Designing a nanobody against a gammaproteobacterial response regulator

The target was a response regulator from Gammaproteobacteria, or possibly one domain of it. The site combined several helices with a short stretch of loop and strand.

Target sequence: MFAKRYYLEQLNKVENDLLIDRNSIKIAIIDDKEVPYLDSLRRSGYNVQHYKDIEDFDMLKAYSVIVCDIKGVGKSFGSKLEGAYIIKEARKLYPEKYIIAMSSAVYKISVAKVIGVADDKIIRDVDVDKVLDSIDTAVNTMRSNRLRWLRLRDNLLNTHNVDIYDVWKIEQAFIVAMINKDKTKLEKNKTINHANDLVKGLLINFISGIIF

Starting nanobody: QVQLQESGGGLVQPGGSLRLSCAASGFTLDGYSMSWVRQAPGEGREWVSYIRIVFDITYYADSVKGRFTIARDNVKNTLYLLMDSLKSDDTAVYYCARAIKGFGGYGSLDALDVWGQGTQVTVSS

Folding the sequences together gives this model.
Amino acid sequence: MFAKRYYLEQLNKVENDLLIDRNSIKIAIIDDKEVPYLDSLRRSGYNVQHYKDIEDFDMLKAYSVIVCDIKGVGKSFGSKLEGAYIIKEARKLYPEKYIIAMSSAVYKISVAKVIGVADDKIIRDVDVDKVLDSIDTAVNTMRSNRLRWLRLRDNLLNTHNVDIYDVWKIEQAFIVAMINKDKTKLEKNKTINHANDLVKGLLINFISGIIF
Amino acid sequence: QVQLQESGGGLVQPGGSLRLSCAASGFTLDGYSMSWVRQAPGEGREWVSYIRIVFDITYYADSVKGRFTIARDNVKNTLYLLMDSLKSDDTAVYYCARAIKGFGGYGSLDALDVWGQGTQVTVSS
Repeated sequence: MFAKRYYLEQLNKVENDLLIDRNSIKIAIIDDKEVPYLDSLRRSGYNVQHYKDIEDFDMLKAYSVIVCDIKGVGKSFGSKLEGAYIIKEARKLYPEKYIIAMSSAVYKISVAKVIGVADDKIIRDVDVDKVLDSIDTAVNTMRSNRLRWLRLRDNLLNTHNVDIYDVWKIEQAFIVAMINKDKTKLEKNKTINHANDLVKGLLINFISGIIF
Repeated sequence: QVQLQESGGGLVQPGGSLRLSCAASGFTLDGYSMSWVRQAPGEGREWVSYIRIVFDITYYADSVKGRFTIARDNVKNTLYLLMDSLKSDDTAVYYCARAIKGFGGYGSLDALDVWGQGTQVTVSS
């Protein structure tokens, strides 16, 4: 078969031309205590919302970056893991979102294993500049549709064992959508429509987050 | 300039050991996931091991589990691969690679943005 072939490298130039504004990247901070750097983040142009706790995971769909404290949150879920439970479930439901664990310096080995699904961790009472650097890295990662795709693709191949040819077909449609700045055909892609419900849901969530 | 430089490869007999080093310059390891990738002659690249340094979580391909150990020295800003019980199948060029910032290194070669030049490991009698 003579397949037209697209490569992810073609997106490097496209994304330079489509620099997504940092205020389009929504940040949820889940922390039962005050967030003393919150106003500083907002003045720097970050789109941040503070939650003292959450009652479900659907509200996280609107956010690209999730900063979650390990202690004092997650009370609605009845788990001894507290905020680590939120981190674990958020990673499962939203494999492409950026998750930052916020912790004290000392915590149990069992908690350490669970929060290892996060992308980064920050110590609560450490230098504010390190906190800001972690958030800036998260926002810059989520400003890239290509990096978000790579994160989801890895999850599809390695966690959900999706057939590599099916992933390749979806990736071809994704690249075309980025080049044309039009996700309509990607939204209607046949390979996506025939995926199992879990995989289809992950892909629909990813596509809904694509901004031009 | 961001750079990775491997060393410590060489010729070793089956059952022997080697330690590969990867010196990083222009960035600090502590913010990244770092990988070892190998390529045997005429073959594609095979992912060997990675470490998510901020969490100190390691992972190994099944073909090297129990024989290879990934480690780091943050003071020297250096990544290591300790290889024990080497087999002829381990003959390859070994590359050190850095994942794109913010990417966990879940086995995707496309997410590796900085590569070393490679160091040859040859396991032969």

All structures and binding outcomes here were computed, and none was measured experimentally. Residues are numbered sequentially along each chain, without an antibody numbering scheme.

At the start, R52 in the nanobody's CDR2 loop hydrogen-bonded to the backbone of target G116 and A118, while F55 lay against target I115, G116 and A118 through K121. In CDR3, F103 rested on target L150 and R151, and S108 and D110 both engaged target R153. Each candidate added nanobody mutations to the incumbent, the best design so far.

In the first candidate, R52→A, V54→E, F55→A and F103→D sharply lowered predicted binding. No reliable pose emerged. Losing two aromatic rings and the arginine's hydrogen bonds probably hurt, as might adding acids near target aspartates.

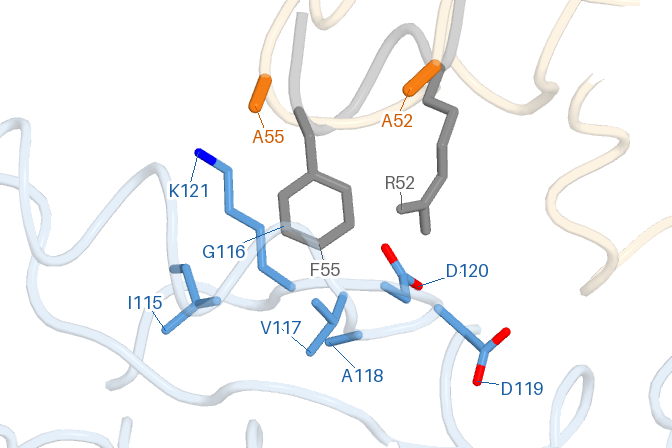
F55→A and R52→A overlaid on the earlier pose, with old side chains gray, new ones orange and target I115 through K121 blue. Only one of the repeated predictions is pictured each time, with dashes for its possible hydrogen bonds; only those that persist from model to model count as bonds in the text.

With R52→K, K101→R and G104→T, modelled binding deteriorated greatly. K52 kept the backbone hydrogen bonds, R101 formed a salt bridge with target D133, and T104 bonded to target D119. However, binder F55 shifted from target G116, A118 and D120 toward Y107, which may have outweighed those gains.

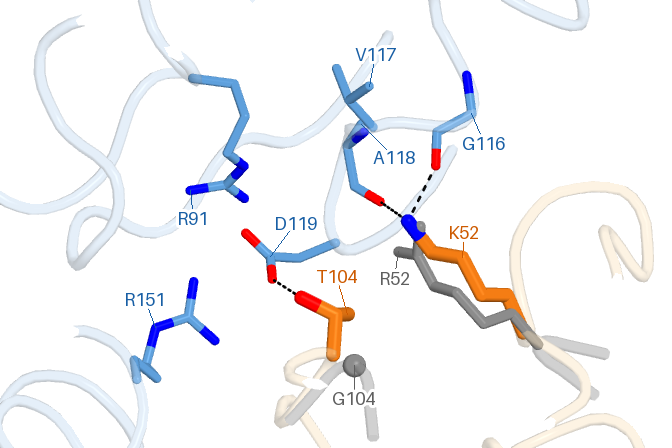
R52→K and G104→T near target G116 through D119 and R151.

I53→H alone pushed predicted binding far downward. The isoleucine had made no steady contact, whereas histidine bonded to the target D119 backbone and touched D120. Binder F55 again left target A118 and D120, suggesting that the new contact came at its expense.

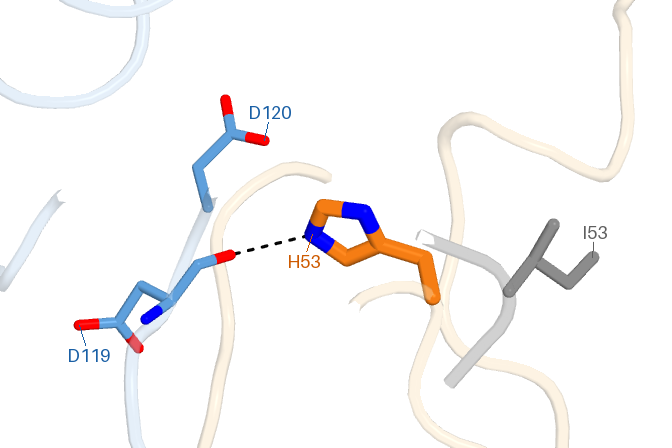
I53→H beside target D119 and D120.

Combining R52→K, G107→R, S108→T and D110→E gave a computed regression from the incumbent. K52 kept its bonds and R107 gained others to target D154 and N158, but T108 lost the bond to target R153. E110 still paired with R153, though close to the like charge of target E9. Binder F55 also slipped, leaving several possible causes.

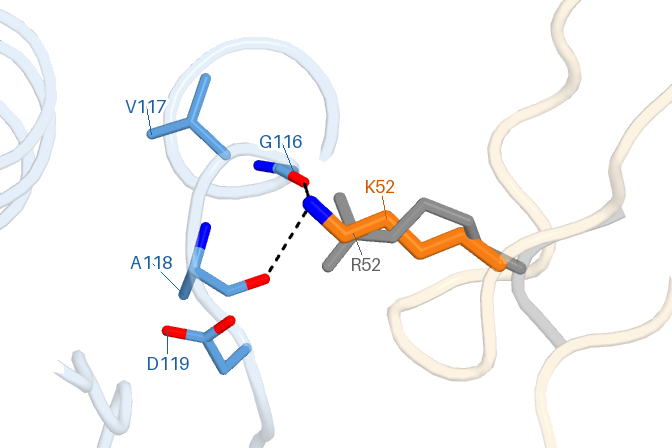
R52→K beside target G116 through D119.

Compared with the incumbent, the candidate carrying S108→G showed a gain in predicted affinity. Serine's hydrogen bond to target R153 disappeared and glycine made no steady contact, so the contacts did not explain the gain. This became the incumbent.

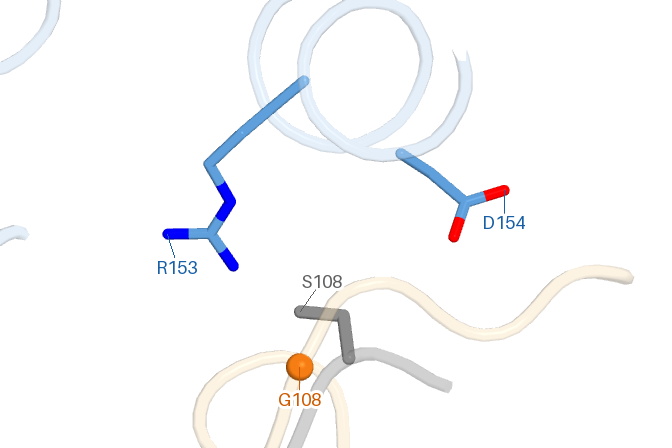
S108→G near target R153 and D154.

With F55→W, I57→L, G105→Y and D110→L, the modelled interaction lost much of its strength. The nanobody could not be placed reliably. Leucine could not replace D110's salt bridge to target R153, and the larger rings may have crowded the interface.

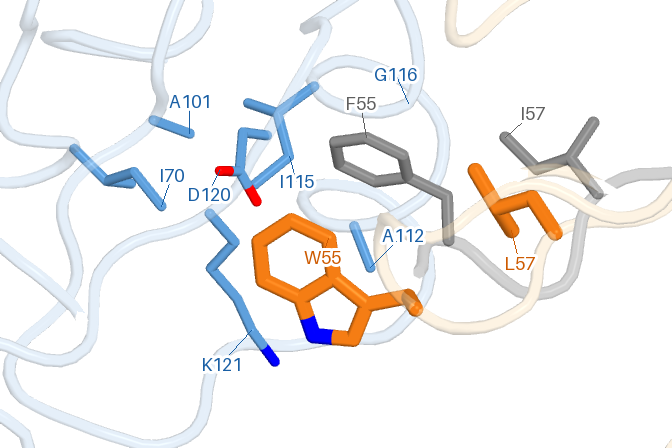
F55→W and I57→L near target I115, G116, D120 and K121.

F55→L by itself lowered predicted binding steeply. Phenylalanine had covered much of the target segment from I115 to K121, while leucine packed only against A112. Binder G102 also lost its backbone bond to target R151. Hydrophobicity alone was apparently insufficient where a broad, flat ring had fitted.

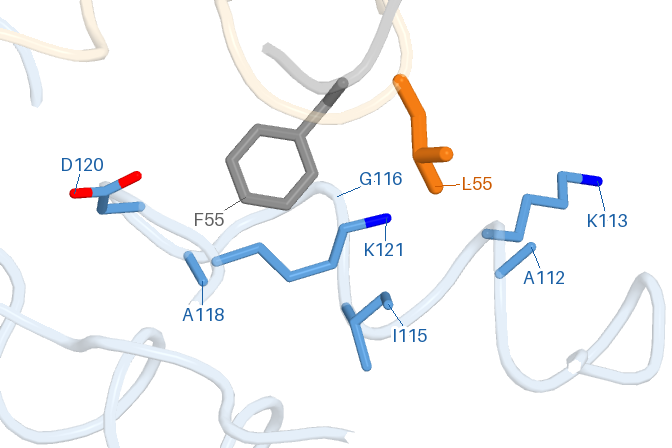
F55→L among target A112, I115, G116, A118, D120 and K121.

With I53→H, G104→T, G108→S and D110→E, computed binding improved over the incumbent. Previously without steady contacts, position 53 now hydrogen-bonded to target D120, position 104 to target D119 and R151, and the restored S108 to target R153 and D154. The longer E110 kept the R153 salt bridge while reaching target L8 and L150 and making a backbone hydrogen bond with R146.

All four were carried forward, and none could be credited separately. Since H53 had been harmful alone, its effect seemed to depend on its neighbors.

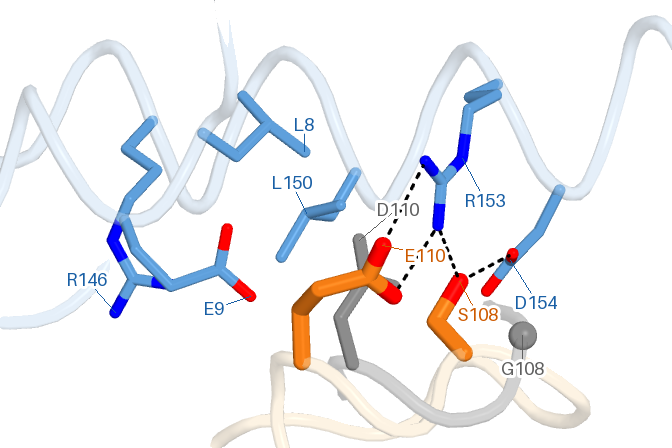
D110→E and G108→S near target L8, R146, L150, R153 and D154.

G31→R moved predicted binding essentially nowhere. This CDR1 position went from no steady contact to a salt bridge with target D133, which binder K101 also picked up. Salt bridges can cost as much in lost hydration as they return, perhaps explaining the tie. The incumbent stayed.

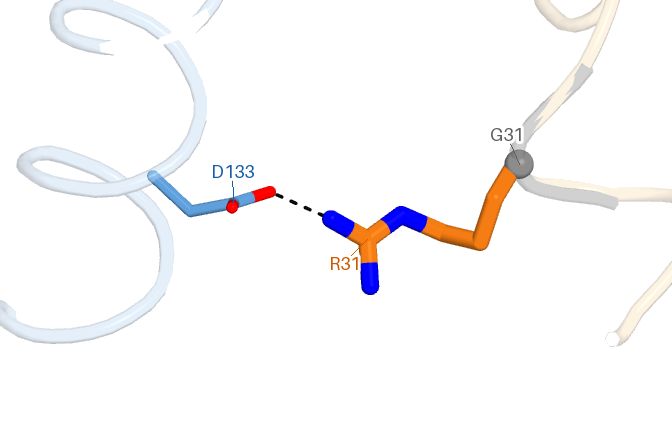
G31→R beside target D133.

K101→R brought no appreciable computed change from the incumbent. Lysine had only grazed target T137 and T141, while arginine paired with D133 and rested on T137. Reaching that aspartate again seemed worth little, and the mutation was not kept at this point.

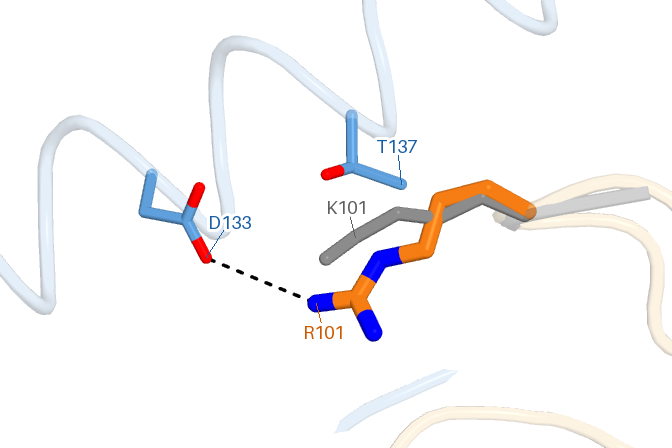
K101→R beside target D133 and T137.

Against the incumbent, the candidate with R52→I, Y106→R and S108→R showed a large loss of expected affinity. It had no dependable pose. Isoleucine could not supply R52's side-chain hydrogen bonds, and arginine at 108 may have been repelled by target R153, one of serine's partners.

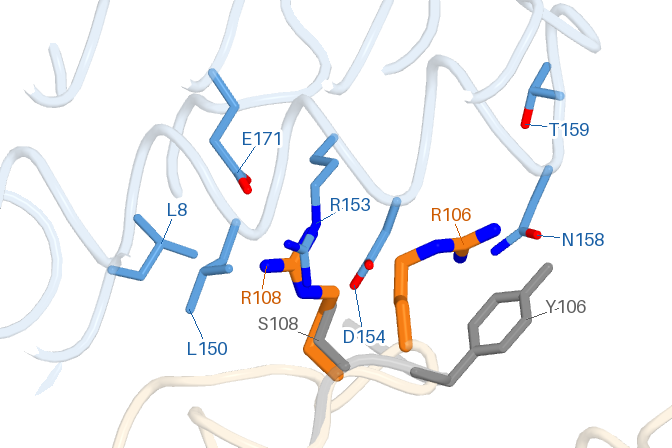
S108→R and Y106→R overlaid on the earlier pose near target R153, D154 and N158.

The interaction made with V54→Y, T104→Y and E110→Y was predicted to weaken greatly. Its geometry was uncertain. Three bulky rings may have fitted poorly where smaller residues had touched target D120, bonded to D119 and R151, and paired with R153.

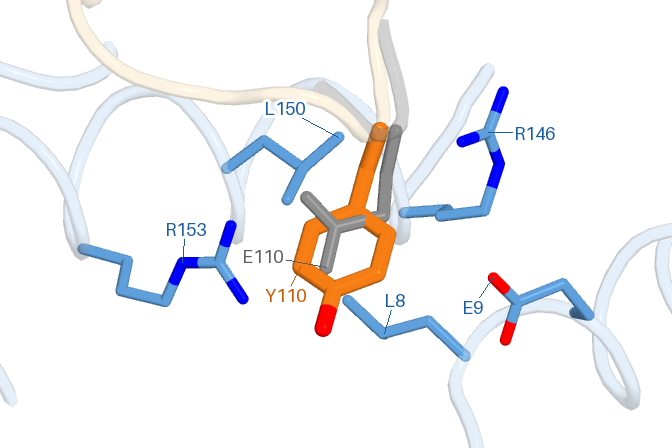
E110→Y overlaid on the earlier pose near target L8, R146, L150 and R153.

Together, R52→V, F55→Q, S108→N and E110→Q sharply reduced modelled binding. No convincing complex formed. The set removed CDR2's arginine and aromatic ring along with the charge facing target R153, so both loops plausibly lost their hold.

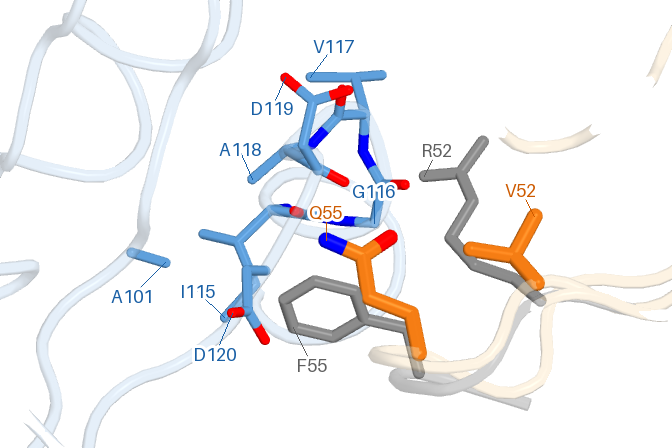
F55→Q and R52→V overlaid on the earlier pose near target I115 through D120.

With F55→L, I57→A and Y106→R, predicted binding deteriorated badly. L55 reached only target A112 and I115, and A57 no longer held against target G116. R106 still touched target N158 but lost the backbone bond to D154, and binder S108 released target R153. The shrunken patch at 55 echoed the single leucine mutation.

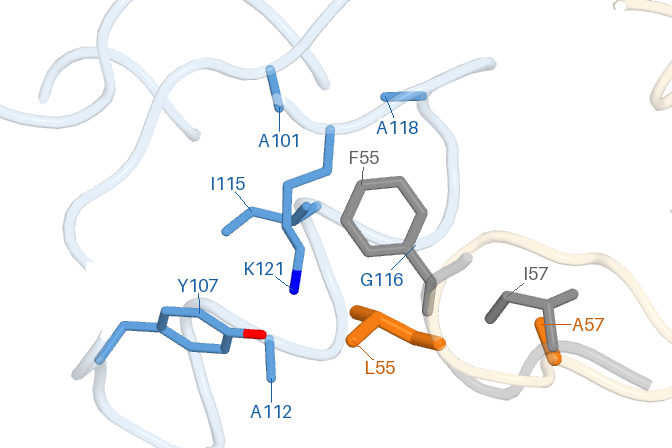
F55→L and I57→A near target A112, I115, G116 and A118.

I57→L, F103→Y and Y106→E drove computed binding far downward. L57 stayed on target G116, and E106 made backbone bonds with target D154 and N158. Y103 bonded to target D154 but gave up phenylalanine's packing against L147 and L150, possibly a poor exchange on a hydrophobic patch. Binder F55 also lost target A118 and D120.

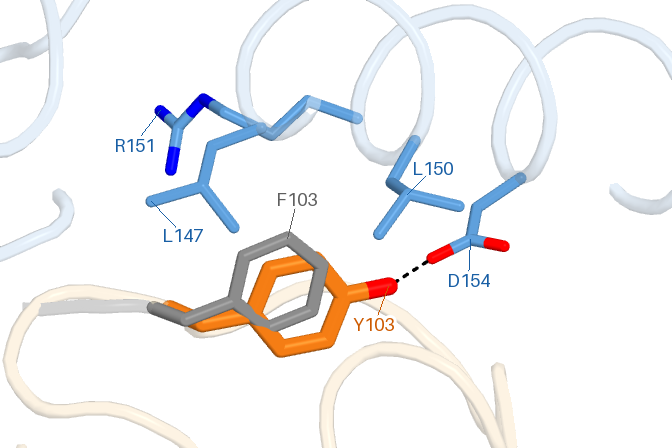
F103→Y among target L147, L150, R151 and D154.

The set F55→S, G102→N, S108→D and A111→L was a major predicted regression. Without a trustworthy pose, the cause remained unclear. Serine was probably too small to replace the ring, and the enlarged residues at 102 and 111, where contact had been light, may have lacked room.

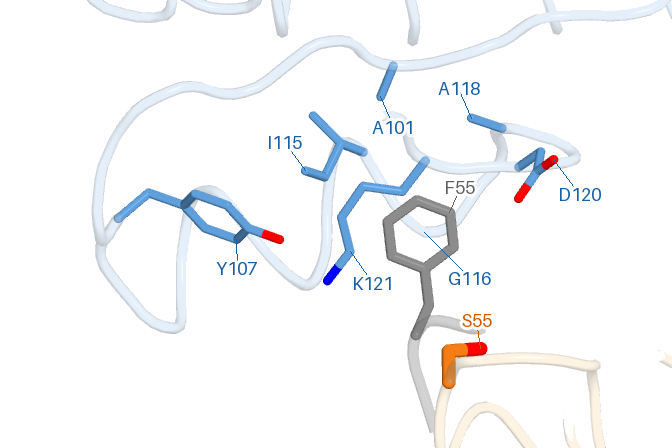
F55→S overlaid on the earlier pose near target I115, G116, A118, D120 and K121.

Relative to the incumbent, the candidate carrying V54→Q, K101→Y, F103→L and A111→Y lost a great deal of modelled affinity. Its placement was unreliable too. Leucine may have covered target L147, L150 and R151 less well than phenylalanine, although added bulk at the other positions could equally have mattered.

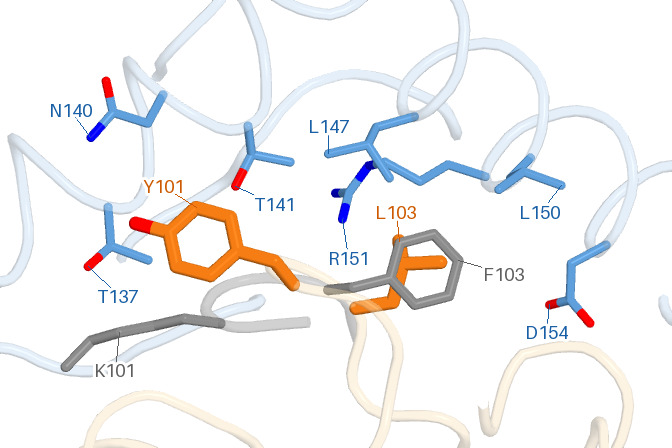
F103→L and K101→Y near target T137, T141, L147, L150 and R151.

With R52→K, I57→V and K101→R, the predicted interaction gained strength over the incumbent. K52 preserved the bonds to the target G116 and A118 backbone, V57 stayed against G116, and R101 engaged target D133 and T137. Binder H53 added a bond to the target D119 backbone, while F55 held its place. Because R101 alone had been neutral, the gain presumably involved the CDR2 mutations or the combination. All three were kept.

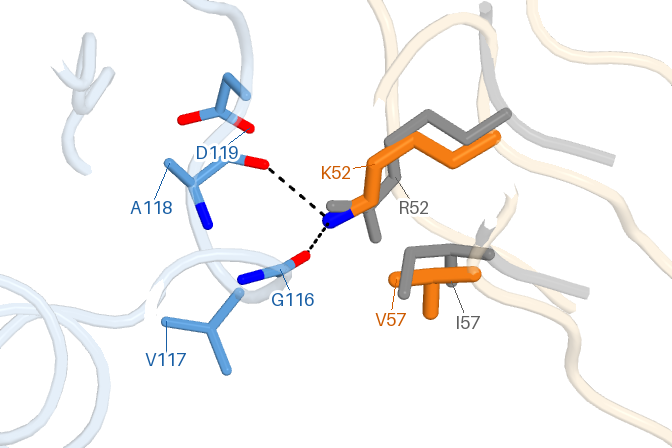
R52→K and I57→V beside target G116 through D119.

That candidate was the best overall, with a confidently modelled interface and far better predicted binding than the start. It carried R52→K, I53→H, I57→V, K101→R, G104→T and D110→E.

Final nanobody: QVQLQESGGGLVQPGGSLRLSCAASGFTLDGYSMSWVRQAPGEGREWVSYIKHVFDVTYYADSVKGRFTIARDNVKNTLYLLMDSLKSDDTAVYYCARAIRGFTGYGSLEALDVWGQGTQVTVSS

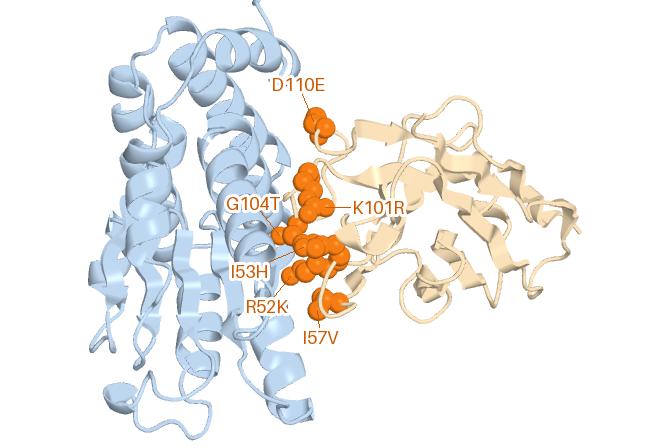
The final complex, with the target pale blue, the nanobody pale orange and side chains that differ from the start as orange spheres.

For this target, the predictions most clearly favored phenylalanine at binder position 55, seated across target I115, G116, A118, D120 and K121. Every candidate that replaced it or pulled it off A118 fared worse. Around it, they favored lysine or arginine at 52 to donate hydrogen bonds to the target backbone, valine at 54, and valine or isoleucine at 57.

In CDR3, the favored design placed I100 and F103 against the target's leucine-bearing helix, Y106 by target D154 and N158, and an acid at 110 opposite target R153. Position 108 stayed small, as glycine or serine. Binder H53 and T104 supplied hydrogen bonds around target D119 and D120, but succeeded only as part of a combination.

The predictions argued against sets that loaded the interface with bulky residues or traded aromatic packing for extra polar contacts, and they gave little reward for salt bridges to target D133 alone.